# Design review of a minibinder against a bacterial plasmid stabilisation system protein

Target, a bacterial plasmid stabilisation system protein: MTLPQLEHPEAVAEFDAAVHWYEEQEPGVGLALIDRAQRARHDIADWPSAAPPFTTAGDGTVIRSRAVHGYPYRIVYAVEREAILILAYAHDRREPGYWLHRLND

Starting binder, 93 residues: NNSSDIQAYKTMRLILKVLILRQSKKMGKKVKDWTEEDQEEARKESKKEAVKLIKKLFKEYGVELSEEFAEELFEIVFDRLLESKDEFKVFDN

A model of the two together, with the target as the first chain:
């Protein structure tokens, strides 16, 4: 049994925006981003602790990430006792840690 | 499990939003301004690709949907998205 994945609302919103931005550039590219992110989420579900720690939050929470293959995005997540928290779909060029406040939700 | 079902539903909604916005751009008309005729045209133009993507999505969750059931899901979710004006506010501006 895999842990449920709980997505922070801001992560959902930023992914939605990224998908639509790519689709505006070329039909089908946003749809492909959806597919690749889904594959990354499946990998997270199957192997939640396989990715090396990305960083550690101030409270000691270990933060991991997994690349979205073919796109300059990483899924930033934390593995909790009862759930996987999806904190961000972070563009590679975003300031590291901009999502840290999402841990407090 | 409930978590996988919720994830698949959210992904399906996002796929359909992409297809709806593609039709909006093609028509040169914002989703909020669509008549029933516009909605039916967008439904007709989107259905084949949407059903294919829905079946692919659920297969990745281990569920093989029949063509008929995938079409029903498409119709239900398509209608729900059009009823939810907030889903398109950002892209209608």
């Amino acid at each position: 049994m895999t842990l449920p994945q709980l997505e922070h609302p801001e992560a959902v919103a930023e992914f939605d925006a990224a998908v639509h931005w790519y689709e505006e550039q070329e039909p089908g590219v946003g749809l492909a981003l959806i597919d690749r992110a889904q594959r990354a989420r499946h990998d997270i579900a199957d192997w939640p602790s396989a990715a090396p720690p990305f960083t550690t939050a101030g409270d000691g929470t270990v933060i991991r990430s997994r690349a979205v293959h073919g796109y300059p995005y990483r899924i930033v997540y934390a593995v909790e006792r009862e759930a996987i928290l999806i904190l961000a779909y972070a563009h590679d060029r975003r300031e590291p840690g901009y999502w840290l406040h999402r841990l407090n939700d | 499990n409930n978590s996988s079902d919720i994830q698949a539903y959210k992904t399906m909604r996002l796929i359909l939003k992409v297809l709806i916005l593609r039709q909006s751009k093609k028509m040169g008309k914002k989703v909020k301004d669509w008549t029933e005729e516009d909605q039916e045209e967008a439904r007709k133009e989107s259905k084949k690709e949407a059903v294919k993507l829905i079946k692919k999505l659920f297969k990745e969750y281990g569920v093989e949907l029949s063509e008929e059931f995938a079409e029903e899901l498409f119709e239900i979710v398509f209608d729900r998205l059009l009823e939810s004006k907030d889903e398109f506010k950002v892209f209608d501006n």

The site lay mainly on the target's helices, where Phe15, Val19, Leu31 and Ile34 formed a hydrophobic patch. Around it were the polar Asp16, His20, Glu23, Asp35, Gln38, Arg39, Arg41 and His42, and a strand carrying Gln5 and Glu7. The starting binder met this surface with its first helix, part of its second and a loop near its C-terminus.

Every structure and binding effect described here was computed, not measured. Each variant was built on and compared with the reference, the best design up to that point, and all swaps were in the binder.

1. S3Q/K17H left predicted affinity about the same, and the starting design remained the reference. In the first helix, Gln3 still rested on target Pro4 but lacked the serine's hydrogen bond to the backbone of target Gln5. His17 exchanged a salt bridge with target Asp16 for packing and a hydrogen bond with target His20, which lost its contact with binder Val18. These changes may have balanced out.

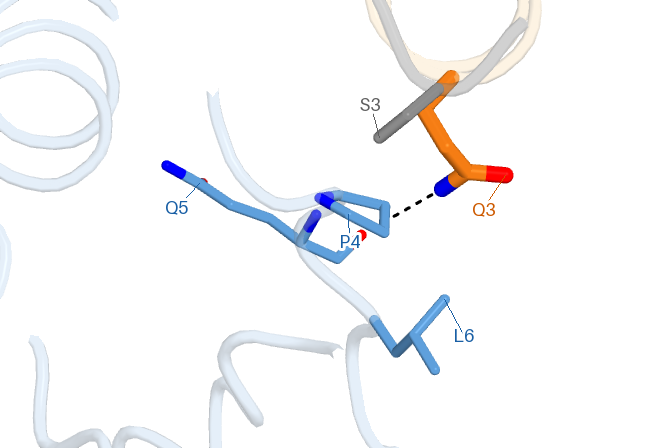
S3Q beside target Pro4, Gln5 and Leu6, with the old side chain in gray, the new one in orange and target residues in blue. These views use one predicted model apiece and draw its polar contacts as dashes; the text goes by what most predictions agree on, which may be fewer bonds.

2. L19V/L57R was predicted to bind far worse and was dropped. Binder Leu19 and Leu57 had only grazed target Leu31 and Gln38, respectively, yet the variant could not be placed reliably on the target. The leucines may have supported the packing of the binder's own helices, though the effects of the two swaps could not be separated.

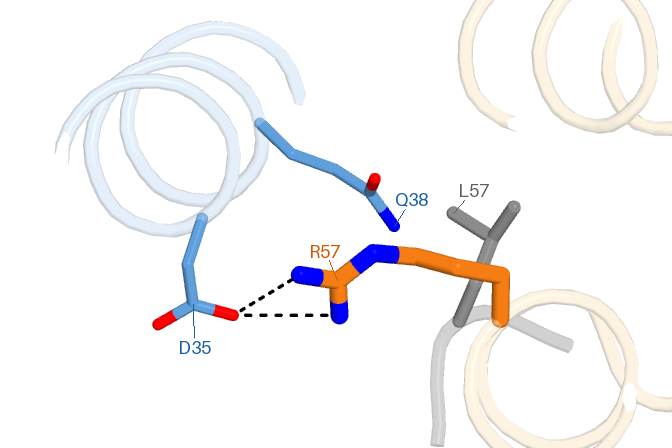
L57R with target Asp35 and Gln38.

3. With L21M/K56M the modelled interface deteriorated, so neither swap was kept. Leu21 in the first helix had packed against target His20, which methionine hardly reached. In the second helix, Met56 gave up the lysine's salt bridge to target Asp35, along with its unfavorable proximity to target Arg39. Either lost contact could have mattered.

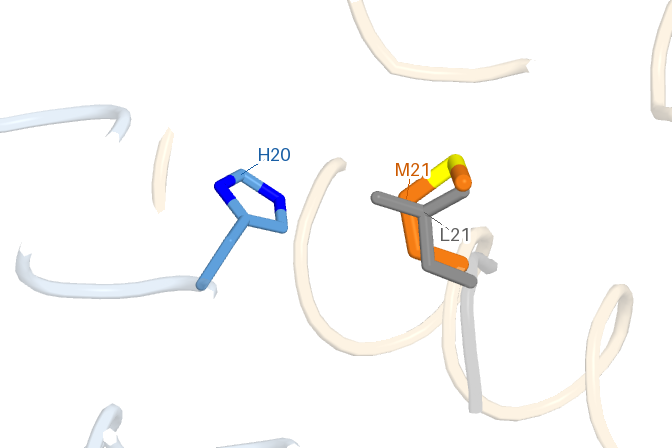
L21M next to target His20.

4. L14Q/K56D gave a predicted loss and was set aside. Binder Leu14 had sat among target Phe15, Asp16, Val19 and Ile34, whereas glutamine retained only Phe15 and Ile34. Asp56 had no lasting partner in place of the salt bridge to target Asp35, and several contacts shifted elsewhere. A polar amide probably suited the hydrophobic patch poorly, but the charge reversal may also have contributed.

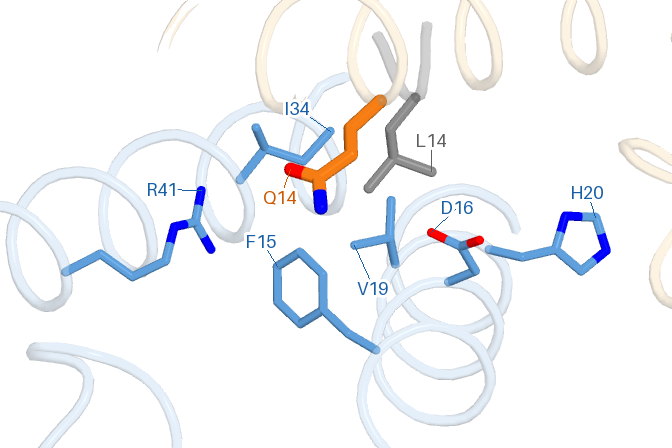
L14Q among target residues including Phe15, Asp16, Val19 and Ile34.

5. Predicted affinity was lower with I15L, and isoleucine stayed. Both side chains packed from the first helix against target Ile34, and the only contact lost was the hydrogen bond from binder Gln7 to target Glu7. The contacts offered little explanation, although isoleucine's branching may have fitted this spot more closely.

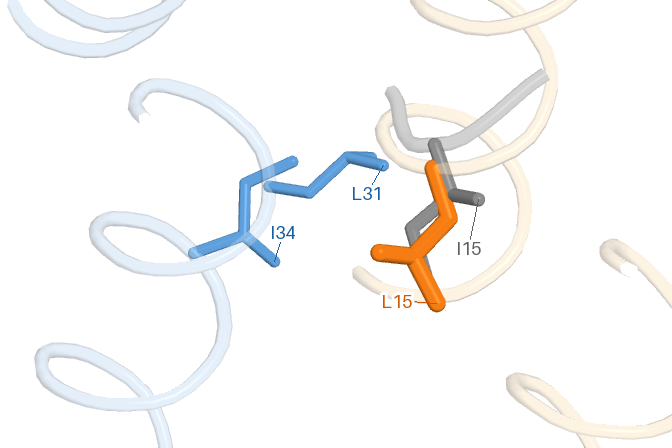
I15L facing target Leu31 and Ile34.

6. F91L made no appreciable difference to predicted binding and was not adopted. Leucine in the binder's C-terminal loop lay against target His20 as phenylalanine had, suggesting that this contact did not require an aromatic ring.

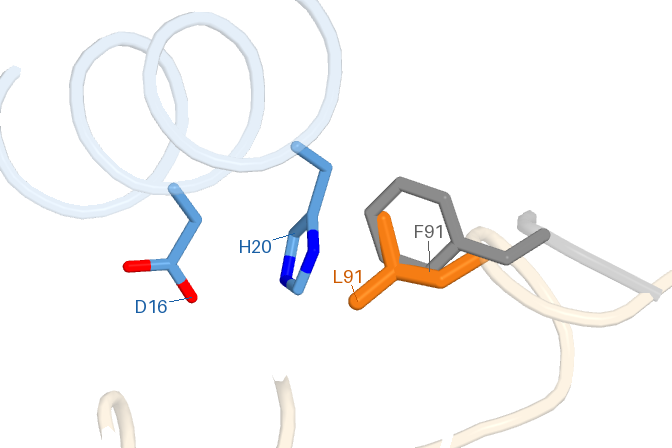
F91L with target Asp16 and His20.

7. E75N was predicted to bind about as well as the reference, which stood. Neither side chain at this third-helix position held a contact with the target. The hydrogen bond between binder Gln7 and target Glu7 disappeared here too, so its absence alone was unlikely to explain the I15L result.

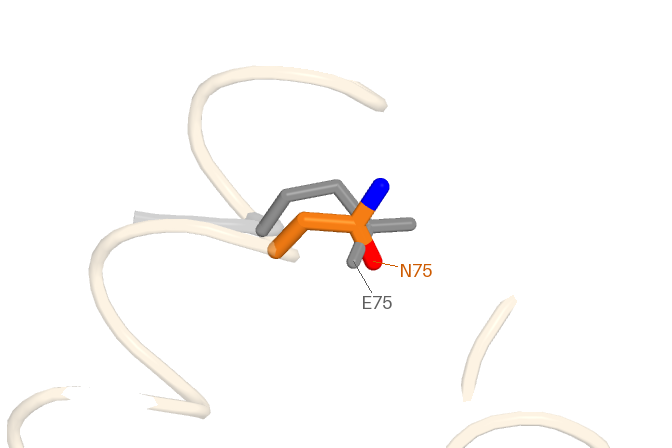
E75N, with no target residue near enough to be drawn.

8. K56L/E60D left the modelled interface about as good as before and was not carried forward. The second helix lost both salt bridges, from Lys56 to target Asp35 and from Glu60 to target Arg39. Asp60 still hydrogen-bonded to target Gln38 and still lay near the like charge of Asp35. The bridges may have been worth little overall, since each original side chain also had a repelling neighbor.

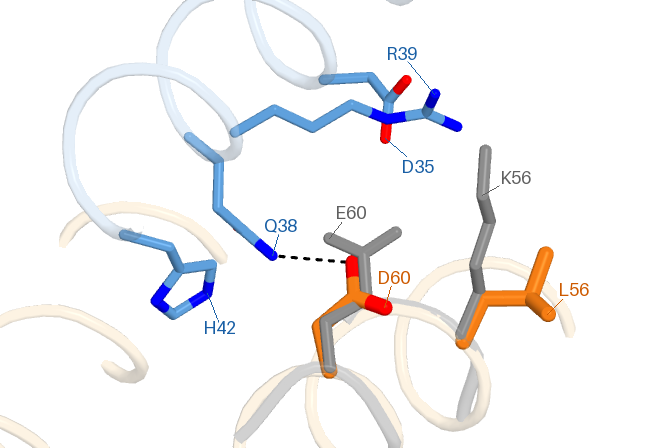
K56L/E60D opposite target Asp35, Gln38, Arg39 and His42.

9. V18F was predicted to impair binding and was rejected. Valine in the first helix had fitted among target His20, Glu23 and Leu31, while phenylalanine lay against Asp16, Val19 and His20. Binder Leu14 lost its contact with target Asp16, and binder Leu21 with His20. The large ring appeared to displace its neighbors, and new contacts with target Gln38 did not compensate.

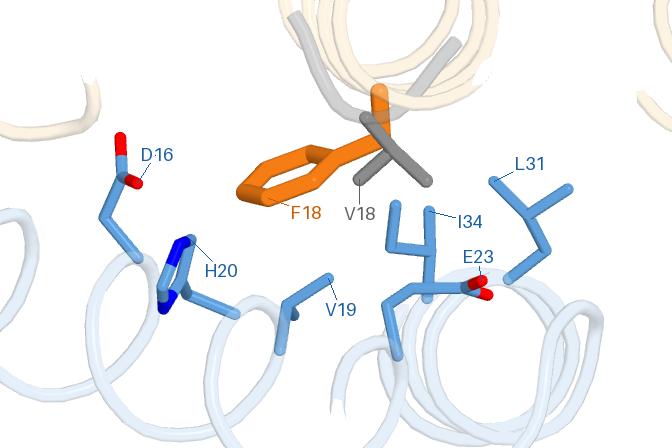
V18F among target residues including Asp16, Val19, His20, Glu23 and Leu31.

10. I15A produced a large predicted loss and was discarded. No dependable model of the complex emerged, so the new contacts were unknown. Cutting isoleucine back to a methyl group presumably removed its packing against target Ile34.

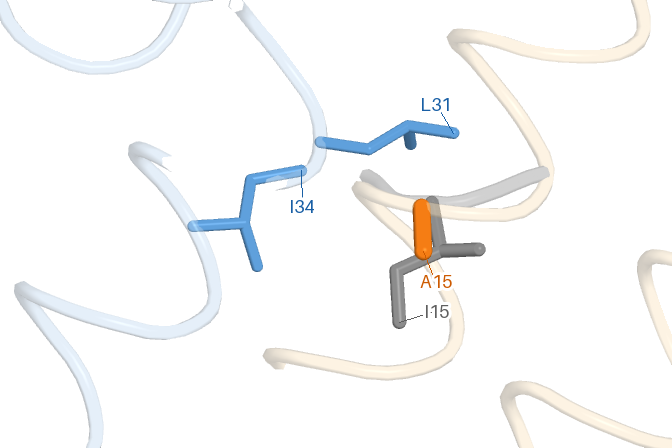
I15A with target Leu31 and Ile34.

11. For F91M, predicted affinity was essentially unchanged, and the reference was retained. Methionine preserved the loop's packing on target His20, as leucine had. Elsewhere, binder Asn1 gained a hydrogen bond to target Thr2, and target Glu7 traded its hydrogen bond with binder Gln7 for a salt bridge with binder Lys10, to no evident net benefit.

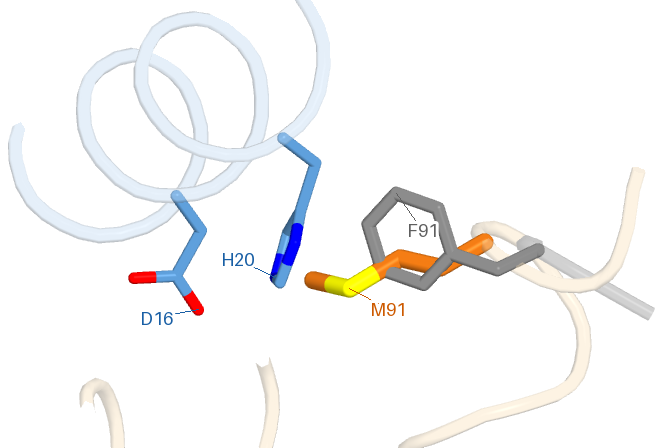
F91M beside target Asp16 and His20.

12. I15S was predicted to bind worse, so Ile15 again stayed. The small, polar serine only brushed target Leu31 and Ile34. Together with leucine and alanine, it suggested that both the bulk and the shape of isoleucine mattered. The contacts did not explain why serine cost less than alanine.

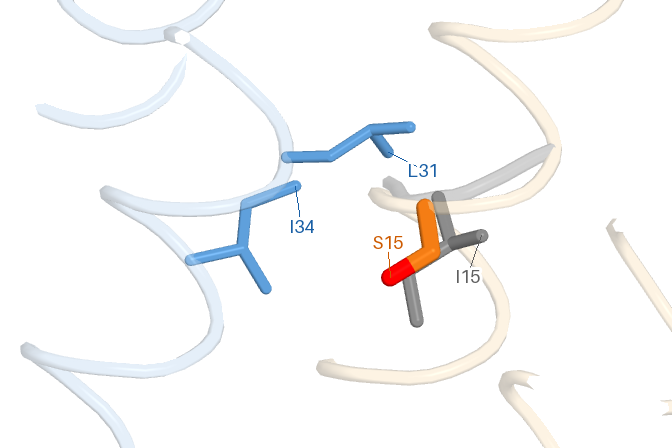
I15S near target Leu31 and Ile34.

13. The modelled interface deteriorated with K17F, which was dropped. Phenylalanine gave up the salt bridge to target Asp16 and found no stable partner. Other contacts shifted, with binder Val18 leaving target His20 and binder Leu53 leaving target Leu31. Since histidine had been tolerated alongside S3Q, position 17 seemed to need a polar contact with the target, though not necessarily a salt bridge.

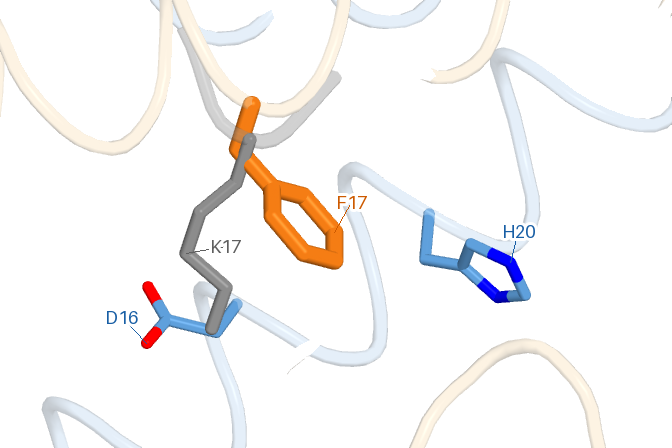
K17F with target Asp16 and His20.

14. K25A lowered predicted affinity and was not kept. Lys25 in the first helix had made only glancing contact with target Glu24, and alanine made none that persisted. So small a change hardly accounted for the result, but longer-range attraction to this acidic edge of the site may have been lost.

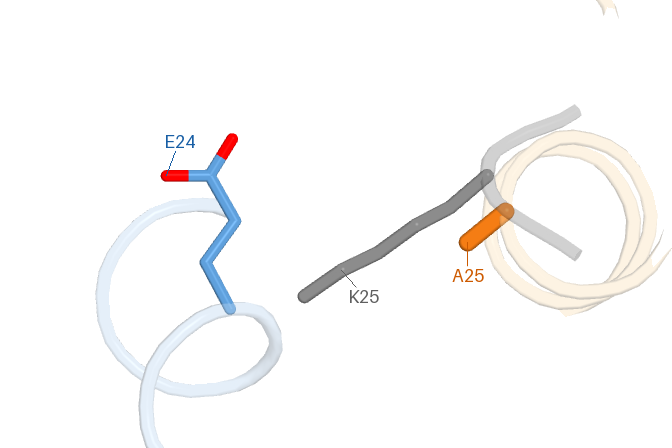
K25A near target Glu24.

15. Q7A/Y61H was predicted to impair binding, and the reference held. Ala7 could not make the glutamine's hydrogen bond to target Glu7. In the second helix, Tyr61 had packed against target Gln38 and His42, whereas histidine engaged only Gln38, adding a hydrogen bond to it. The Gln7 bond had seemed dispensable earlier, which cast suspicion on the lost tyrosine packing, but neither swap was tested alone.

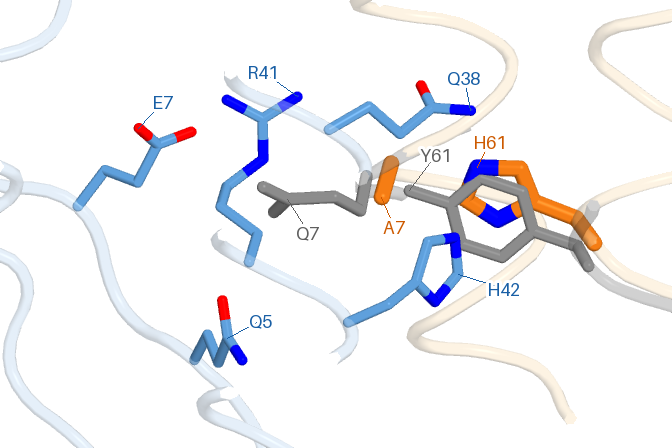
Q7A/Y61H with target Gln5, Glu7, Gln38, Arg41 and His42.

16. Predicted affinity was far lower with V18K, which was discarded. The variant had no reliable bound arrangement. Lysine would have put a long, charged side chain where valine had nestled against target His20, Glu23 and Leu31. As with V18F, the likely lesson was that this space suited a compact hydrophobic residue, despite the acid nearby.

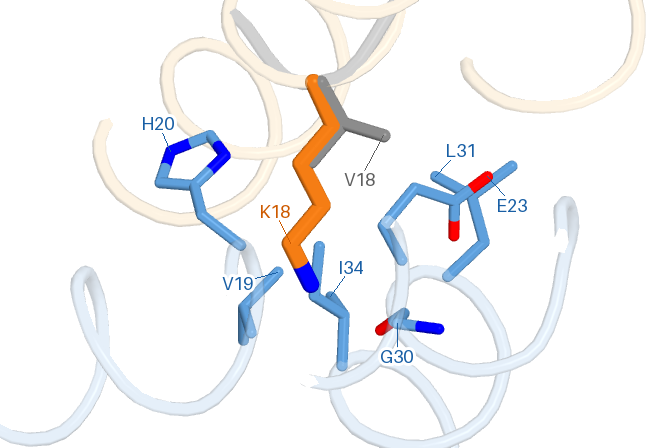
V18K laid onto the reference's pose, among target residues including Val19, His20, Glu23 and Leu31.

17. Q7M was predicted to bind better and became the new reference. In place of the glutamine's hydrogen bond to target Glu7, methionine packed against target Glu7 and Arg41, and binder Lys10 gained a salt bridge to that glutamate. The flexible, nonpolar side chain probably suited the aliphatic stems of the two charged residues. The same Lys10 bridge had appeared with F91M without a predicted gain, making the packing the likelier cause.

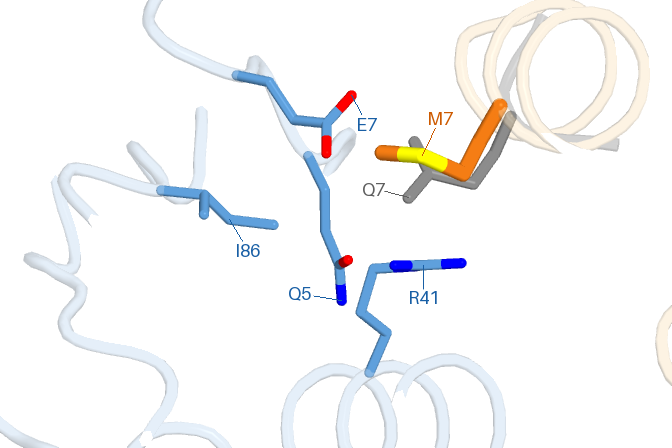
Q7M among target Gln5, Glu7, Arg41 and Ile86.

18. With E60S/V90P the modelled interface improved, and both swaps joined Q7M in the reference. In the Q7M design, binder Glu60 had made a backbone hydrogen bond to target His42 while sitting near the like charge of target Asp35. Serine kept that bond, removed the repulsion, hydrogen-bonded to target Gln38 and His42, and packed against His42. Loop position 90 had no lasting target contact as either valine or proline. The contacts pointed to serine, but an effect of proline on the loop could not be excluded.

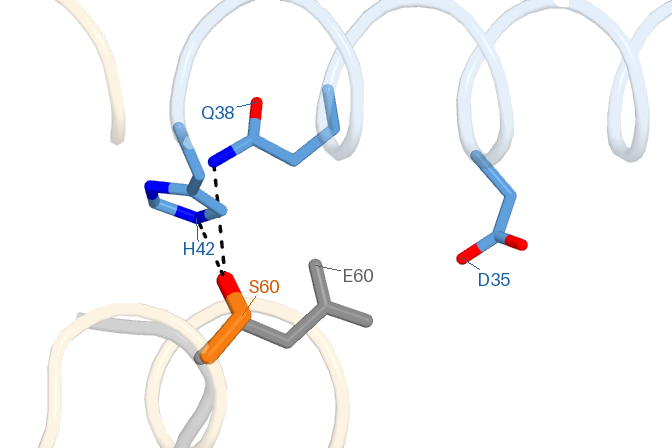
E60S with target Asp35, Gln38 and His42.

19. K47R/F91L brought neither a predicted gain nor a loss and was not adopted. Position 47 in the second helix did not engage the target with either side chain. Leu91 this time failed to hold the contact with target His20, which suggested that the loop contributed little.

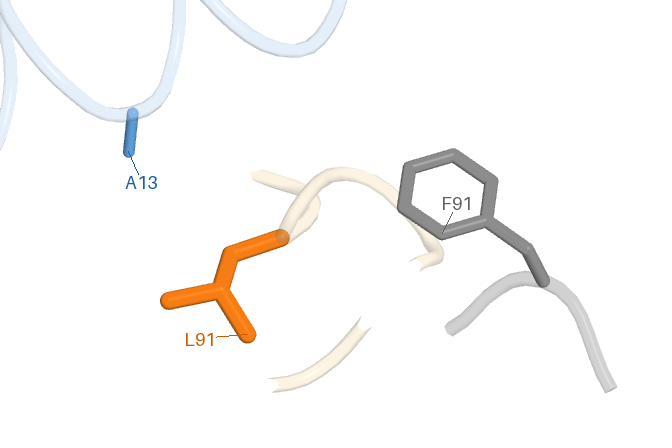
F91L near target Ala13, with the previous binder laid onto the new pose.

The best design overall was variant 18, carrying Q7M/E60S/V90P. It was predicted to bind far better than the starting design, and its interface was modelled with confidence.

Final binder: NNSSDIMAYKTMRLILKVLILRQSKKMGKKVKDWTEEDQEEARKESKKEAVKLIKKLFKSYGVELSEEFAEELFEIVFDRLLESKDEFKPFDN

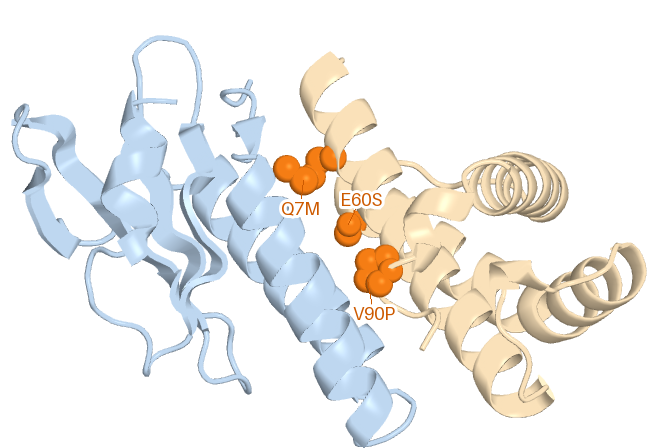
The final complex, with the target in pale blue, the binder in pale orange and the side chains changed by Q7M/E60S/V90P as orange spheres.

The predictions favored a closely fitted hydrophobic face on the binder's first helix: Leu14 on target Phe15, Val19 and Ile34, Ile15 on target Ile34, and a compact Val18 against target His20, Glu23 and Leu31. Methionine at position 7 extended the packing to target Gln5, Glu7 and Arg41. Along the edge, position 17 appeared to need a polar side chain able to reach target Asp16 or His20, and position 25 did better with lysine than alanine. Binder Lys10 and Arg22 paired with target Glu7 and Glu23, though neither was varied.

On the second helix, the models favored a small, neutral hydrogen-bonding residue at position 60, facing target Gln38 and His42, with Tyr61 beside it. Those preferences, like the case for keeping binder Leu14, Leu19, Leu21 and Leu57, rested on paired swaps. Positions 47, 75 and 91 tolerated what was tried. The changes to avoid, by these predictions, were shrinking or reshaping Ile15, adding bulk or charge at position 18, placing phenylalanine at position 17, and combining L19V with L57R.